# Fitting a minibinder to farnesyl diphosphate synthase

How can a small protein cover a strip of greasy helical surface while accommodating the polar and charged groups around it? This site on a eukaryotic farnesyl diphosphate synthase poses that problem to a 92-residue minibinder.

Target sequence: MAGETRPEALDLAQGICVQIGQYFQIQDDFLDCYGDPEVIGKVGTDIEDSKCCWIVCTALEVASDSQKEIIKSNYGQKDPAAVARVKAVYEELGMKGRFGAYEAESYERLSALISEQKLLPEGVFTNLLQKIYKRSK

Starting binder: GDDDDDDDKIAVLLILIYIMLLIDISLDEIEEAIDEFDSENDVVRSLKSALKNKKSYRDLFQYVEKLLAERGQNDVKKKLKEGFVKMYRFFN

This is the structural model for those sequences.
Amino acid sequence: MAGETRPEALDLAQGICVQIGQYFQIQDDFLDCYGDPEVIGKVGTDIEDSKCCWIVCTALEVASDSQKEIIKSNYGQKDPAAVARVKAVYEELGMKGRFGAYEAESYERLSALISEQKLLPEGVFTNLLQKIYKRSK
Amino acid sequence: GDDDDDDDKIAVLLILIYIMLLIDISLDEIEEAIDEFDSENDVVRSLKSALKNKKSYRDLFQYVEKLLAERGQNDVKKKLKEGFVKMYRFFN
């Protein structure tokens, strides 16, 4: 059918835009911890800066009580040993694999939503999504 | 109707440009993305002019936010933030 009702079509396209932005923010948080400083152009400091970000919030959701205590005791400290303890908990929790799963799932979901929407040419969205996805590789 | 569809297209375009600005997509790439749109619409023409005149990222952010607010679409930044679990709760 030609034309969609305004609330549904706008909500779908707006949701795509918001989810692209959320994917970018989650990727940025992941790369701060796991990205090669030579590739991303800086050394990540989100742990030292006590940043409320995807990786620590996800870790706290899935961590055991003892792992939570390690994160709480060491987060937001400049001491490299404290940072290393937080990163060791992230490795125990498989945070790299968890991001990879989110990345794959969100890419599939966004691609499907983009193919469903009719307000803008799909290429506008897919070109942006591909640029963002390449950044994590 | 048909006029509402054009308004919806502009609203989504503004939201997309706002997201591109937030994630540091270059102004040249943003300009390329909107070149596919016919500039008979005054908002599209104004955005193309602003990009060609090399306004700062901050000026473009403020301009796009103003246009979004005029269309009732000013909660995009809040929705982006709501996608994260706030660590502060777990430490307090």

At the start, the binder's first helix lays V12, I15, L16, I19, M20 and I23 across a target surface that includes A13, C17, F24, L120 and L128. Binder D8 pairs with target R6, while binder F90 and F91 reach target L60.

All structures and binding outcomes here are computed, not measured. Each round mutates the incumbent, the best binder so far, and only an improvement replaces it.

## Round 1

Would you expect D to Q at position 5, L to W at 13 and M to I at 20 to loosen the binder's hold?

Yes, the predicted hold loosens. Binder M20 sat against target L128, while D5 and L13 only grazed the target. The variant has no reliable placement, so contacts cannot identify the cause.

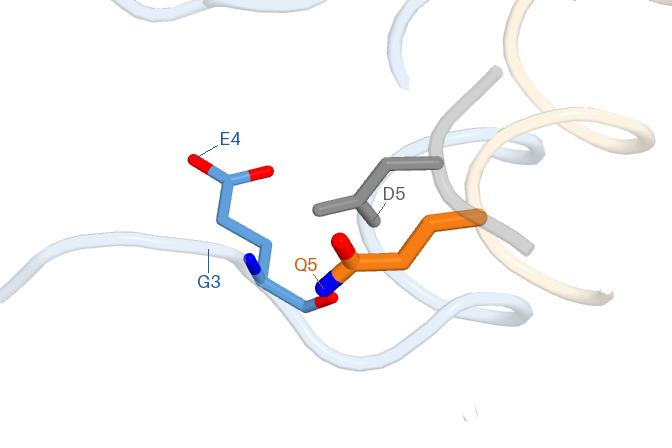
D to Q at position 5, overlaid on the earlier pose, with the old side chain gray, the new orange, and target G3 and E4 blue. Only one of the repeated predictions is pictured each time, with dashes for its possible hydrogen bonds; the text counts only contacts that most of the models share.

## Round 2

Would skipping I to V at position 19, I to A at 25 and F to W at 37 mean missing a better binder?

No, predicted binding declines sharply. Binder I19 covered target C17, and binder F37 met target L120 and P121. Shrinking two side chains and enlarging another may spoil the fit, but the new pose is uncertain.

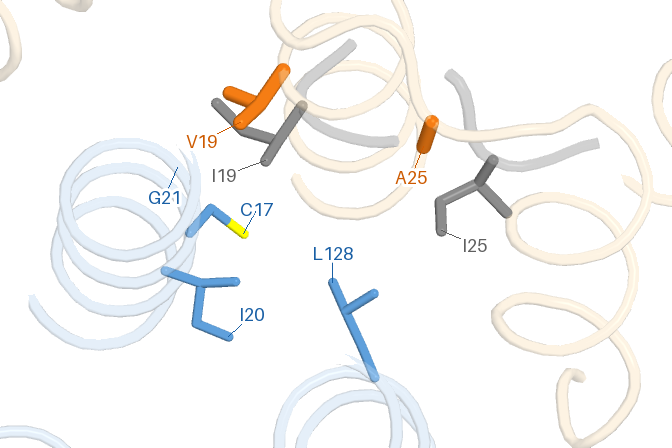
I to V at position 19 and I to A at 25, with target C17, I20, G21 and L128.

## Round 3

After D to L at position 5, M to L at 20 and A to L at 33, how well does the binder bind?

Better, by prediction, and all three mutations carry forward. Binder L33 rests on target V124, which alanine scarcely reached, and binder F37 joins it. Binder L20 keeps target L128, while L5 makes no lasting contact. Fuller burial of the target valine plausibly explains the gain.

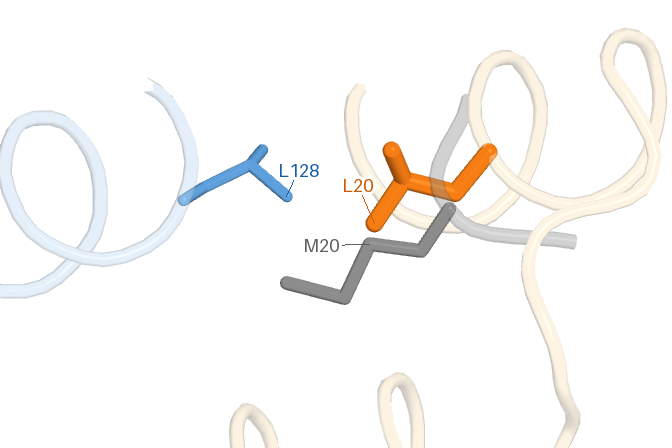
M to L at position 20, with target L128.

## Round 4

Should we worry that L to A at position 16, L to M at 20 and F to Y at 91 might wreck binding?

Yes, binding is predicted to worsen greatly. The pose shifts, binder A16 loses target C17, and binder Y91 leaves the patch around target V56 and Y75. Methionine still meets target L128, making the other two mutations likelier causes.

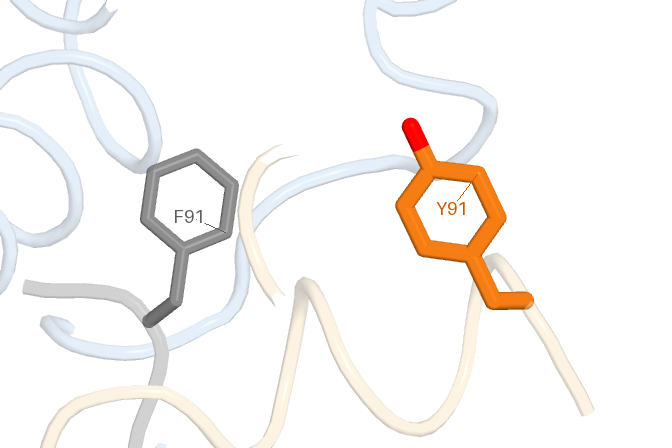
F to Y at position 91, with the old binder overlaid on the new pose.

## Round 5

Do L to F at position 13, I to R at 15 and R to H at 89 make the association less stable?

Yes, the modelled association is far less stable. Binder R15 keeps target Q14 but loses C17, and binder H89 gives up a salt bridge to target E61. Position 13 remains marginal. Both the nonpolar contact and the charge pair may matter.

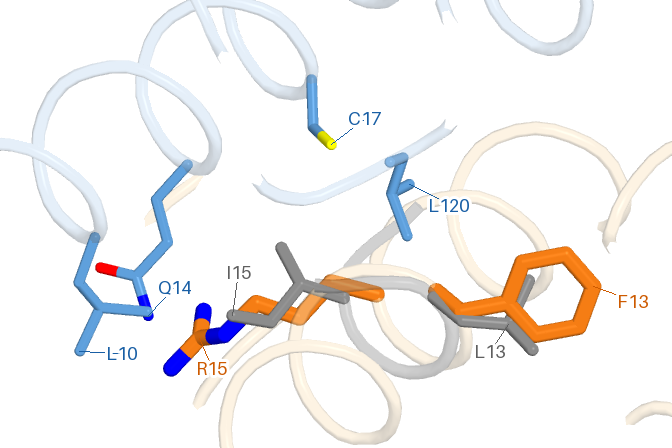
I to R at position 15 and L to F at 13, with target L10, Q14, C17 and L120.

## Round 6

Would you expect K to R at position 9, I to F at 25 and M to Q at 87 to loosen the hold?

No, the predicted hold tightens, and this becomes the incumbent. Binder R9 adds a hydrogen bond to the backbone of target L119. The broad ring of binder F25 spans target F24, L128 and I132, where isoleucine met only F24. These gains apparently outweigh position 87 letting go of target I26 and W54.

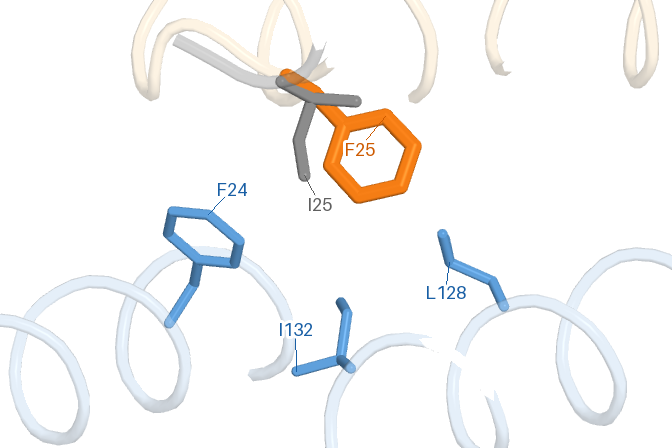
I to F at position 25, with target F24, L128 and I132.

## Round 7

Would dropping F to L at position 37, G to R at 83 and F to I at 84 mean missing a better binder?

No, predicted binding is about the same, so the incumbent stays. Binder L37 loses target L120 but keeps P121 and V124. Binder I84 still meets target Q25, and R83 only brushes the target. Smaller nonpolar residues seem adequate at 37 and 84.

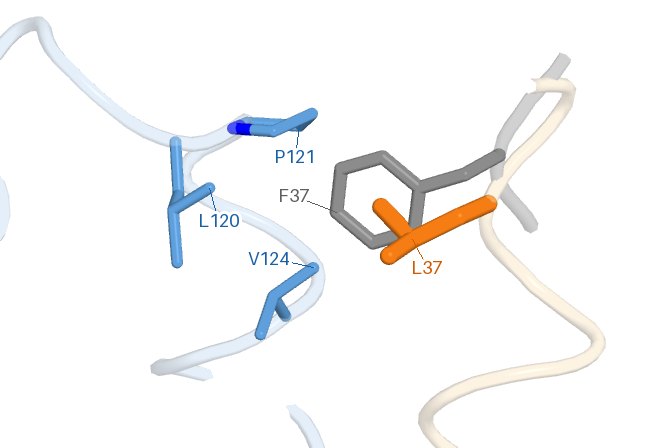
F to L at position 37, with target L120, P121 and V124.

## Round 8

After L to A at position 16, F to K at 37 and F to L at 84, how well does the binder bind?

Far less well, by prediction. In a shifted pose, binder A16 no longer presses against target C17 and F125, and binder K37 leaves a nonpolar patch that probably suits its charge poorly. Binder L84 keeps target Q25, making it a weaker suspect.

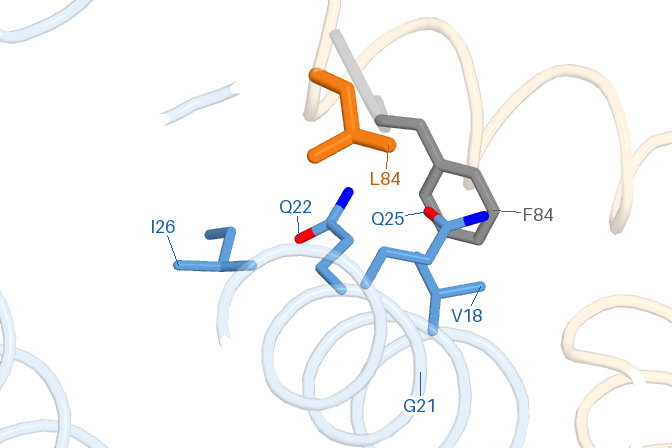
F to L at position 84, with target V18, G21, Q22, Q25 and I26.

## Round 9

Is there reason to fear for binding with D to E at position 4, R to K at 9 and L to A at 16?

Yes, expected binding falls steeply. Binder K9 loses the hydrogen bond to target L119, binder A16 hardly reaches target C17, and position 4 stays unengaged. Alanine at 16 again accompanies a large loss, suggesting that it leaves a gap, though it is never tested alone.

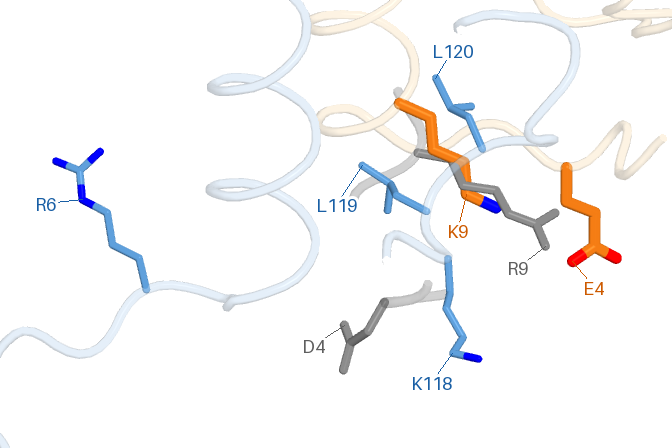
R to K at position 9 and D to E at 4, with target R6, K118, L119 and L120.

## Round 10

Do L to Q at position 13, E to A at 36 and L to F at 80 destabilize the association?

Yes, predicted stability drops greatly, and no dependable pose emerges. Binder L13 and E36 were peripheral, while L80 lay against target G21. Glycine lets a neighboring helix approach closely, so a rigid ring might crowd that spot.

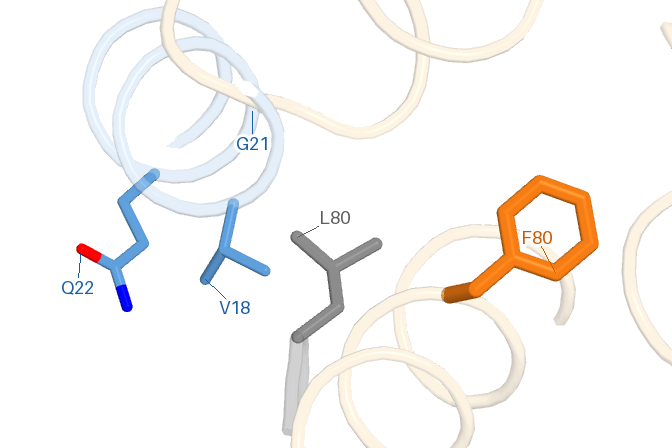
L to F at position 80, overlaid on the earlier pose, with target V18, G21 and Q22.

## Round 11

Would you expect D to E at position 4, I to W at 19 and L to P at 33 to loosen the hold?

Yes, the modelled hold is much looser. Binder W19 trades target C17 and V18 for I20 and G21 as the pose shifts, perhaps forced by its bulk. Binder P33 still meets target V124, but proline lacks a backbone NH and may distort the second helix.

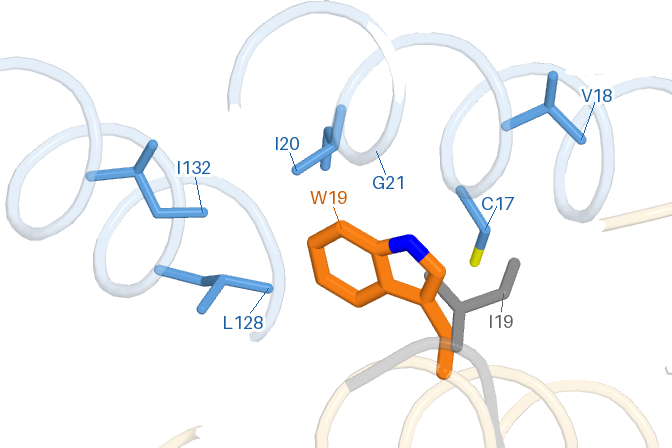
I to W at position 19, with target C17, V18, I20 and G21.

## Round 12

Would passing over E to M at position 29, E to R at 32 and K to M at 79 cost us a better binder?

No, computed binding is far weaker. Binder E32 formed a salt bridge with target K131, while E29 and K79 only skimmed the target. Arginine could turn that attraction into repulsion, though there is no trustworthy pose to confirm it.

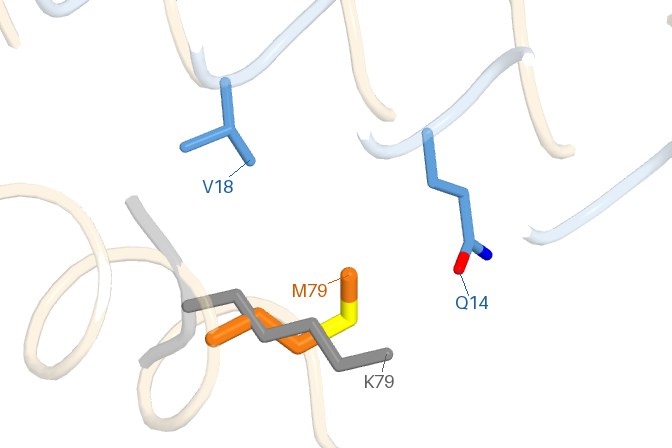
K to M at position 79, with target Q14 and V18.

## Round 13

After L to Y at position 5, V to Y at 76 and F to I at 91, how does binding fare?

It is predicted to weaken. Binder Y5 gains a hydrogen bond to the backbone of target K118, and position 91 moves from target Y75 to W54, C57 and T58. However, binder I15 and L80 lose target C17 and G21, respectively, which may outweigh the gains.

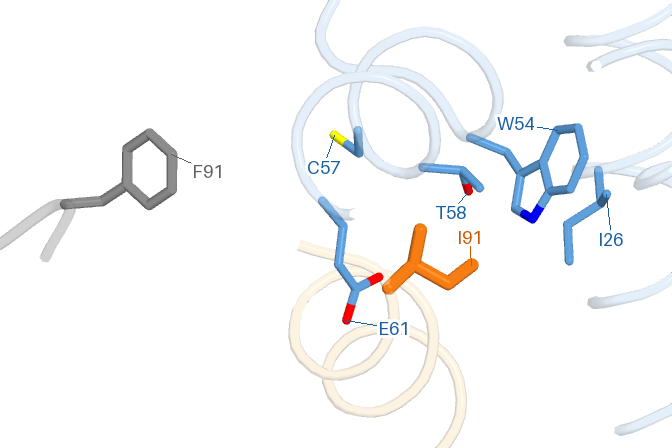
F to I at position 91, with the old binder overlaid on the new pose near target W54, C57 and T58.

## Round 14

Should we worry about I to G at position 15, I to P at 23 and F to R at 37?

Yes, predicted binding is far worse, with no convincing pose. The isoleucines covered target Q14, C17, G21 and F24. Glycine and proline may undermine the first helix, while arginine offers a charge to nonpolar target L120, P121 and V124.

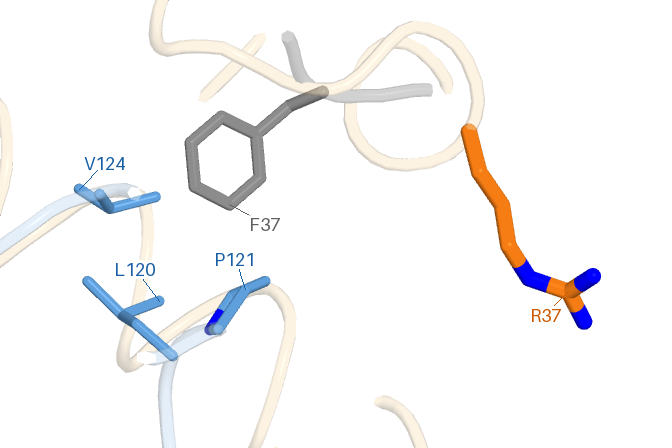
F to R at position 37, overlaid on the earlier pose, with target L120, P121 and V124.

## Round 15

Do I to T at position 23, F to Y at 37 and F to Y at 90 make the association less stable?

No, modelled stability is about the same, and the incumbent remains. Binder T23 keeps target G21 and F24, binder Y37 keeps target L120 and P121, and binder Y90 keeps target L60. Similar shapes seem to accommodate the added hydroxyls.

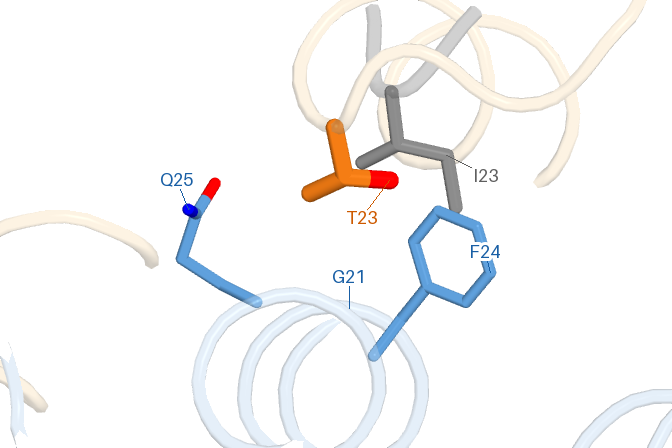
I to T at position 23, with target G21, F24 and Q25.

## Round 16

Would you expect L to I at position 5, K to M at 79 and Y to E at 88 to loosen the hold?

Yes, it is predicted to loosen. Binder Y88 lay on target C57 and hydrogen-bonded to target E61. Glutamate does neither and may be repelled by that acid. Binder M79 settles against target Q14, apparently without making up the difference.

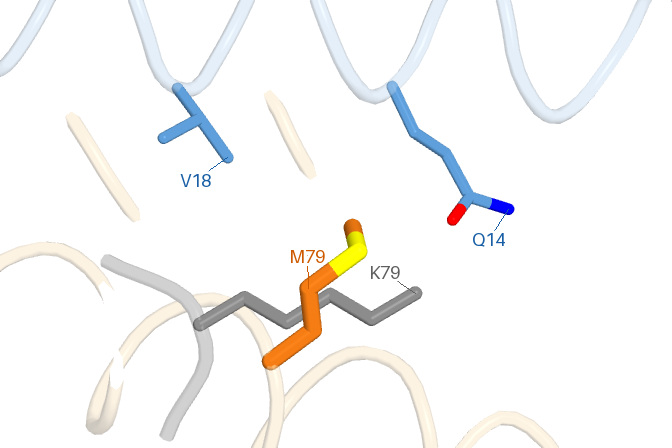
K to M at position 79, with target Q14 and V18.

## Round 17

Would omitting F to M at position 25, E to R at 29 and E to V at 32 mean missing a better binder?

No, expected binding declines steeply. Binder M25 loses target I132, binder V32 cannot form the salt bridge to target K131, and binder R29 sits near the like charge of target R135. Packing and electrostatics probably both suffer.

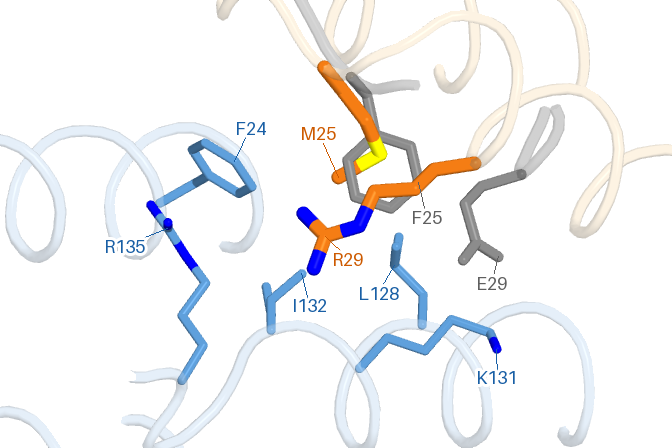
F to M at position 25 and E to R at 29, with target F24, L128, K131, I132 and R135.

## Round 18

After F to M at position 25, K to S at 78 and K to I at 79, how well does the binder bind?

Much less well, by prediction. Binder M25 reaches the same target residues as phenylalanine, and neither lysine was firmly engaged. Apart from binder L80 losing target G21, the contacts explain little. A flexible chain may substitute poorly for a flat ring.

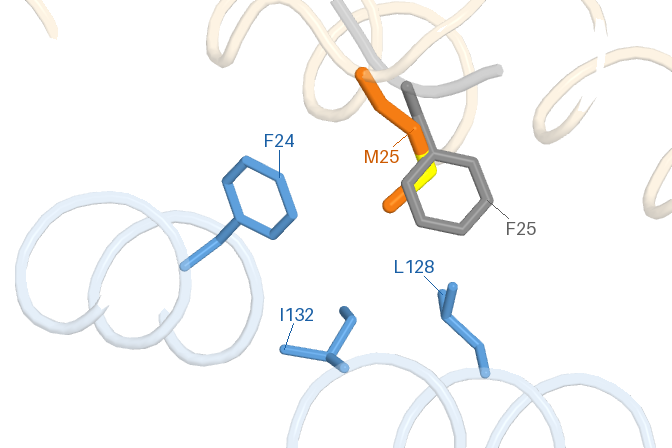
F to M at position 25, with target F24, L128 and I132.

## Round 19

Should we worry that D to A at position 4, I to L at 30 and G to L at 83 might wreck binding?

No, predicted binding improves, and all three are kept. Binder A4 and L30 make no stable contact, and binder L83 only grazes target V18, Q22 and Q25. The pose shifts, adding a hydrogen bond from binder E36 to target N127 and a backbone hydrogen bond between binder F84 and target Q25, while some packing is lost. The benefit may be indirect, since leucine favors a helix more than glycine does.

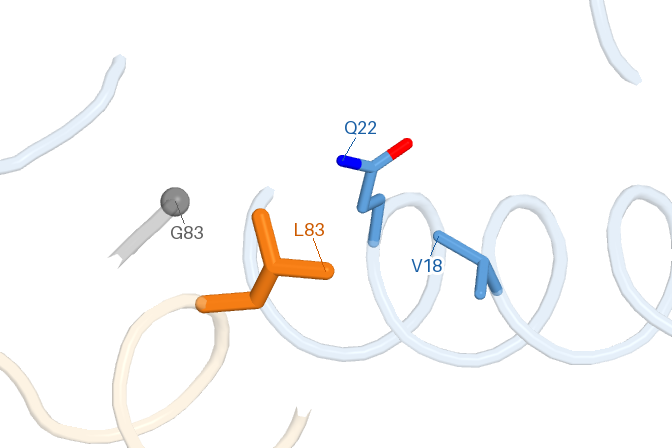
G to L at position 83, with the old binder overlaid on the new pose near target V18 and Q22.

## What this target wants

The best design comes from round 19 and also carries the mutations of rounds 3 and 6. It is predicted to bind far better than the start, with a confidently modelled interface.

Final binder: GDDALDDDRIAVLLILIYILLLIDFSLDELEELIDEFDSENDVVRSLKSALKNKKSYRDLFQYVEKLLAERGQNDVKKKLKELFVKQYRFFN

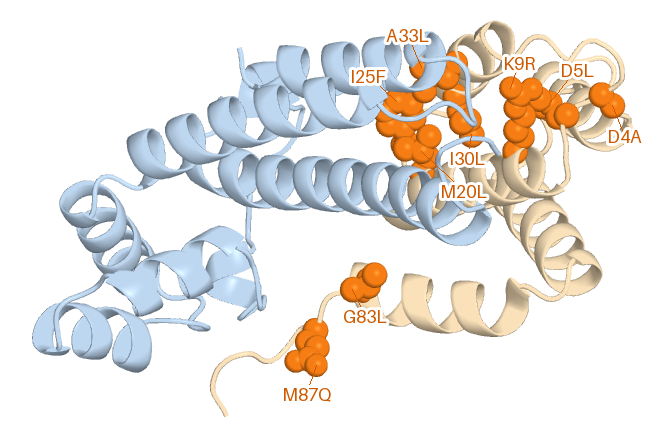
The final complex, with the target pale blue, the binder pale orange and side chains that differ from the start as orange spheres.

Because mutations always come in groups, preferences at single positions are inferences. The predictions favor an aliphatic stripe at binder positions 12, 15, 16, 19 and 20, running over target A13, C17 and L128. They favor phenylalanine at 25 against target F24, L128 and I132, and leucine at 33 against target V124. At 37, phenylalanine, leucine and tyrosine all appear acceptable. Nonpolar bulk at 84 and aromatic residues at 88, 90 and 91 extend the interface from target Q25 to Y75.

Around the rim, the favored design pairs binder D8 with target R6, binder R9 with the backbone of target L119, binder E32 and E36 with target K131 and N127, and binder K86 with target D29.

The predictions argue against alanine at 16, tryptophan at 19, methionine at 25, positive charge at 15, 29, 32 or 37, glutamate at 88, and glycine or proline within the contacting helices.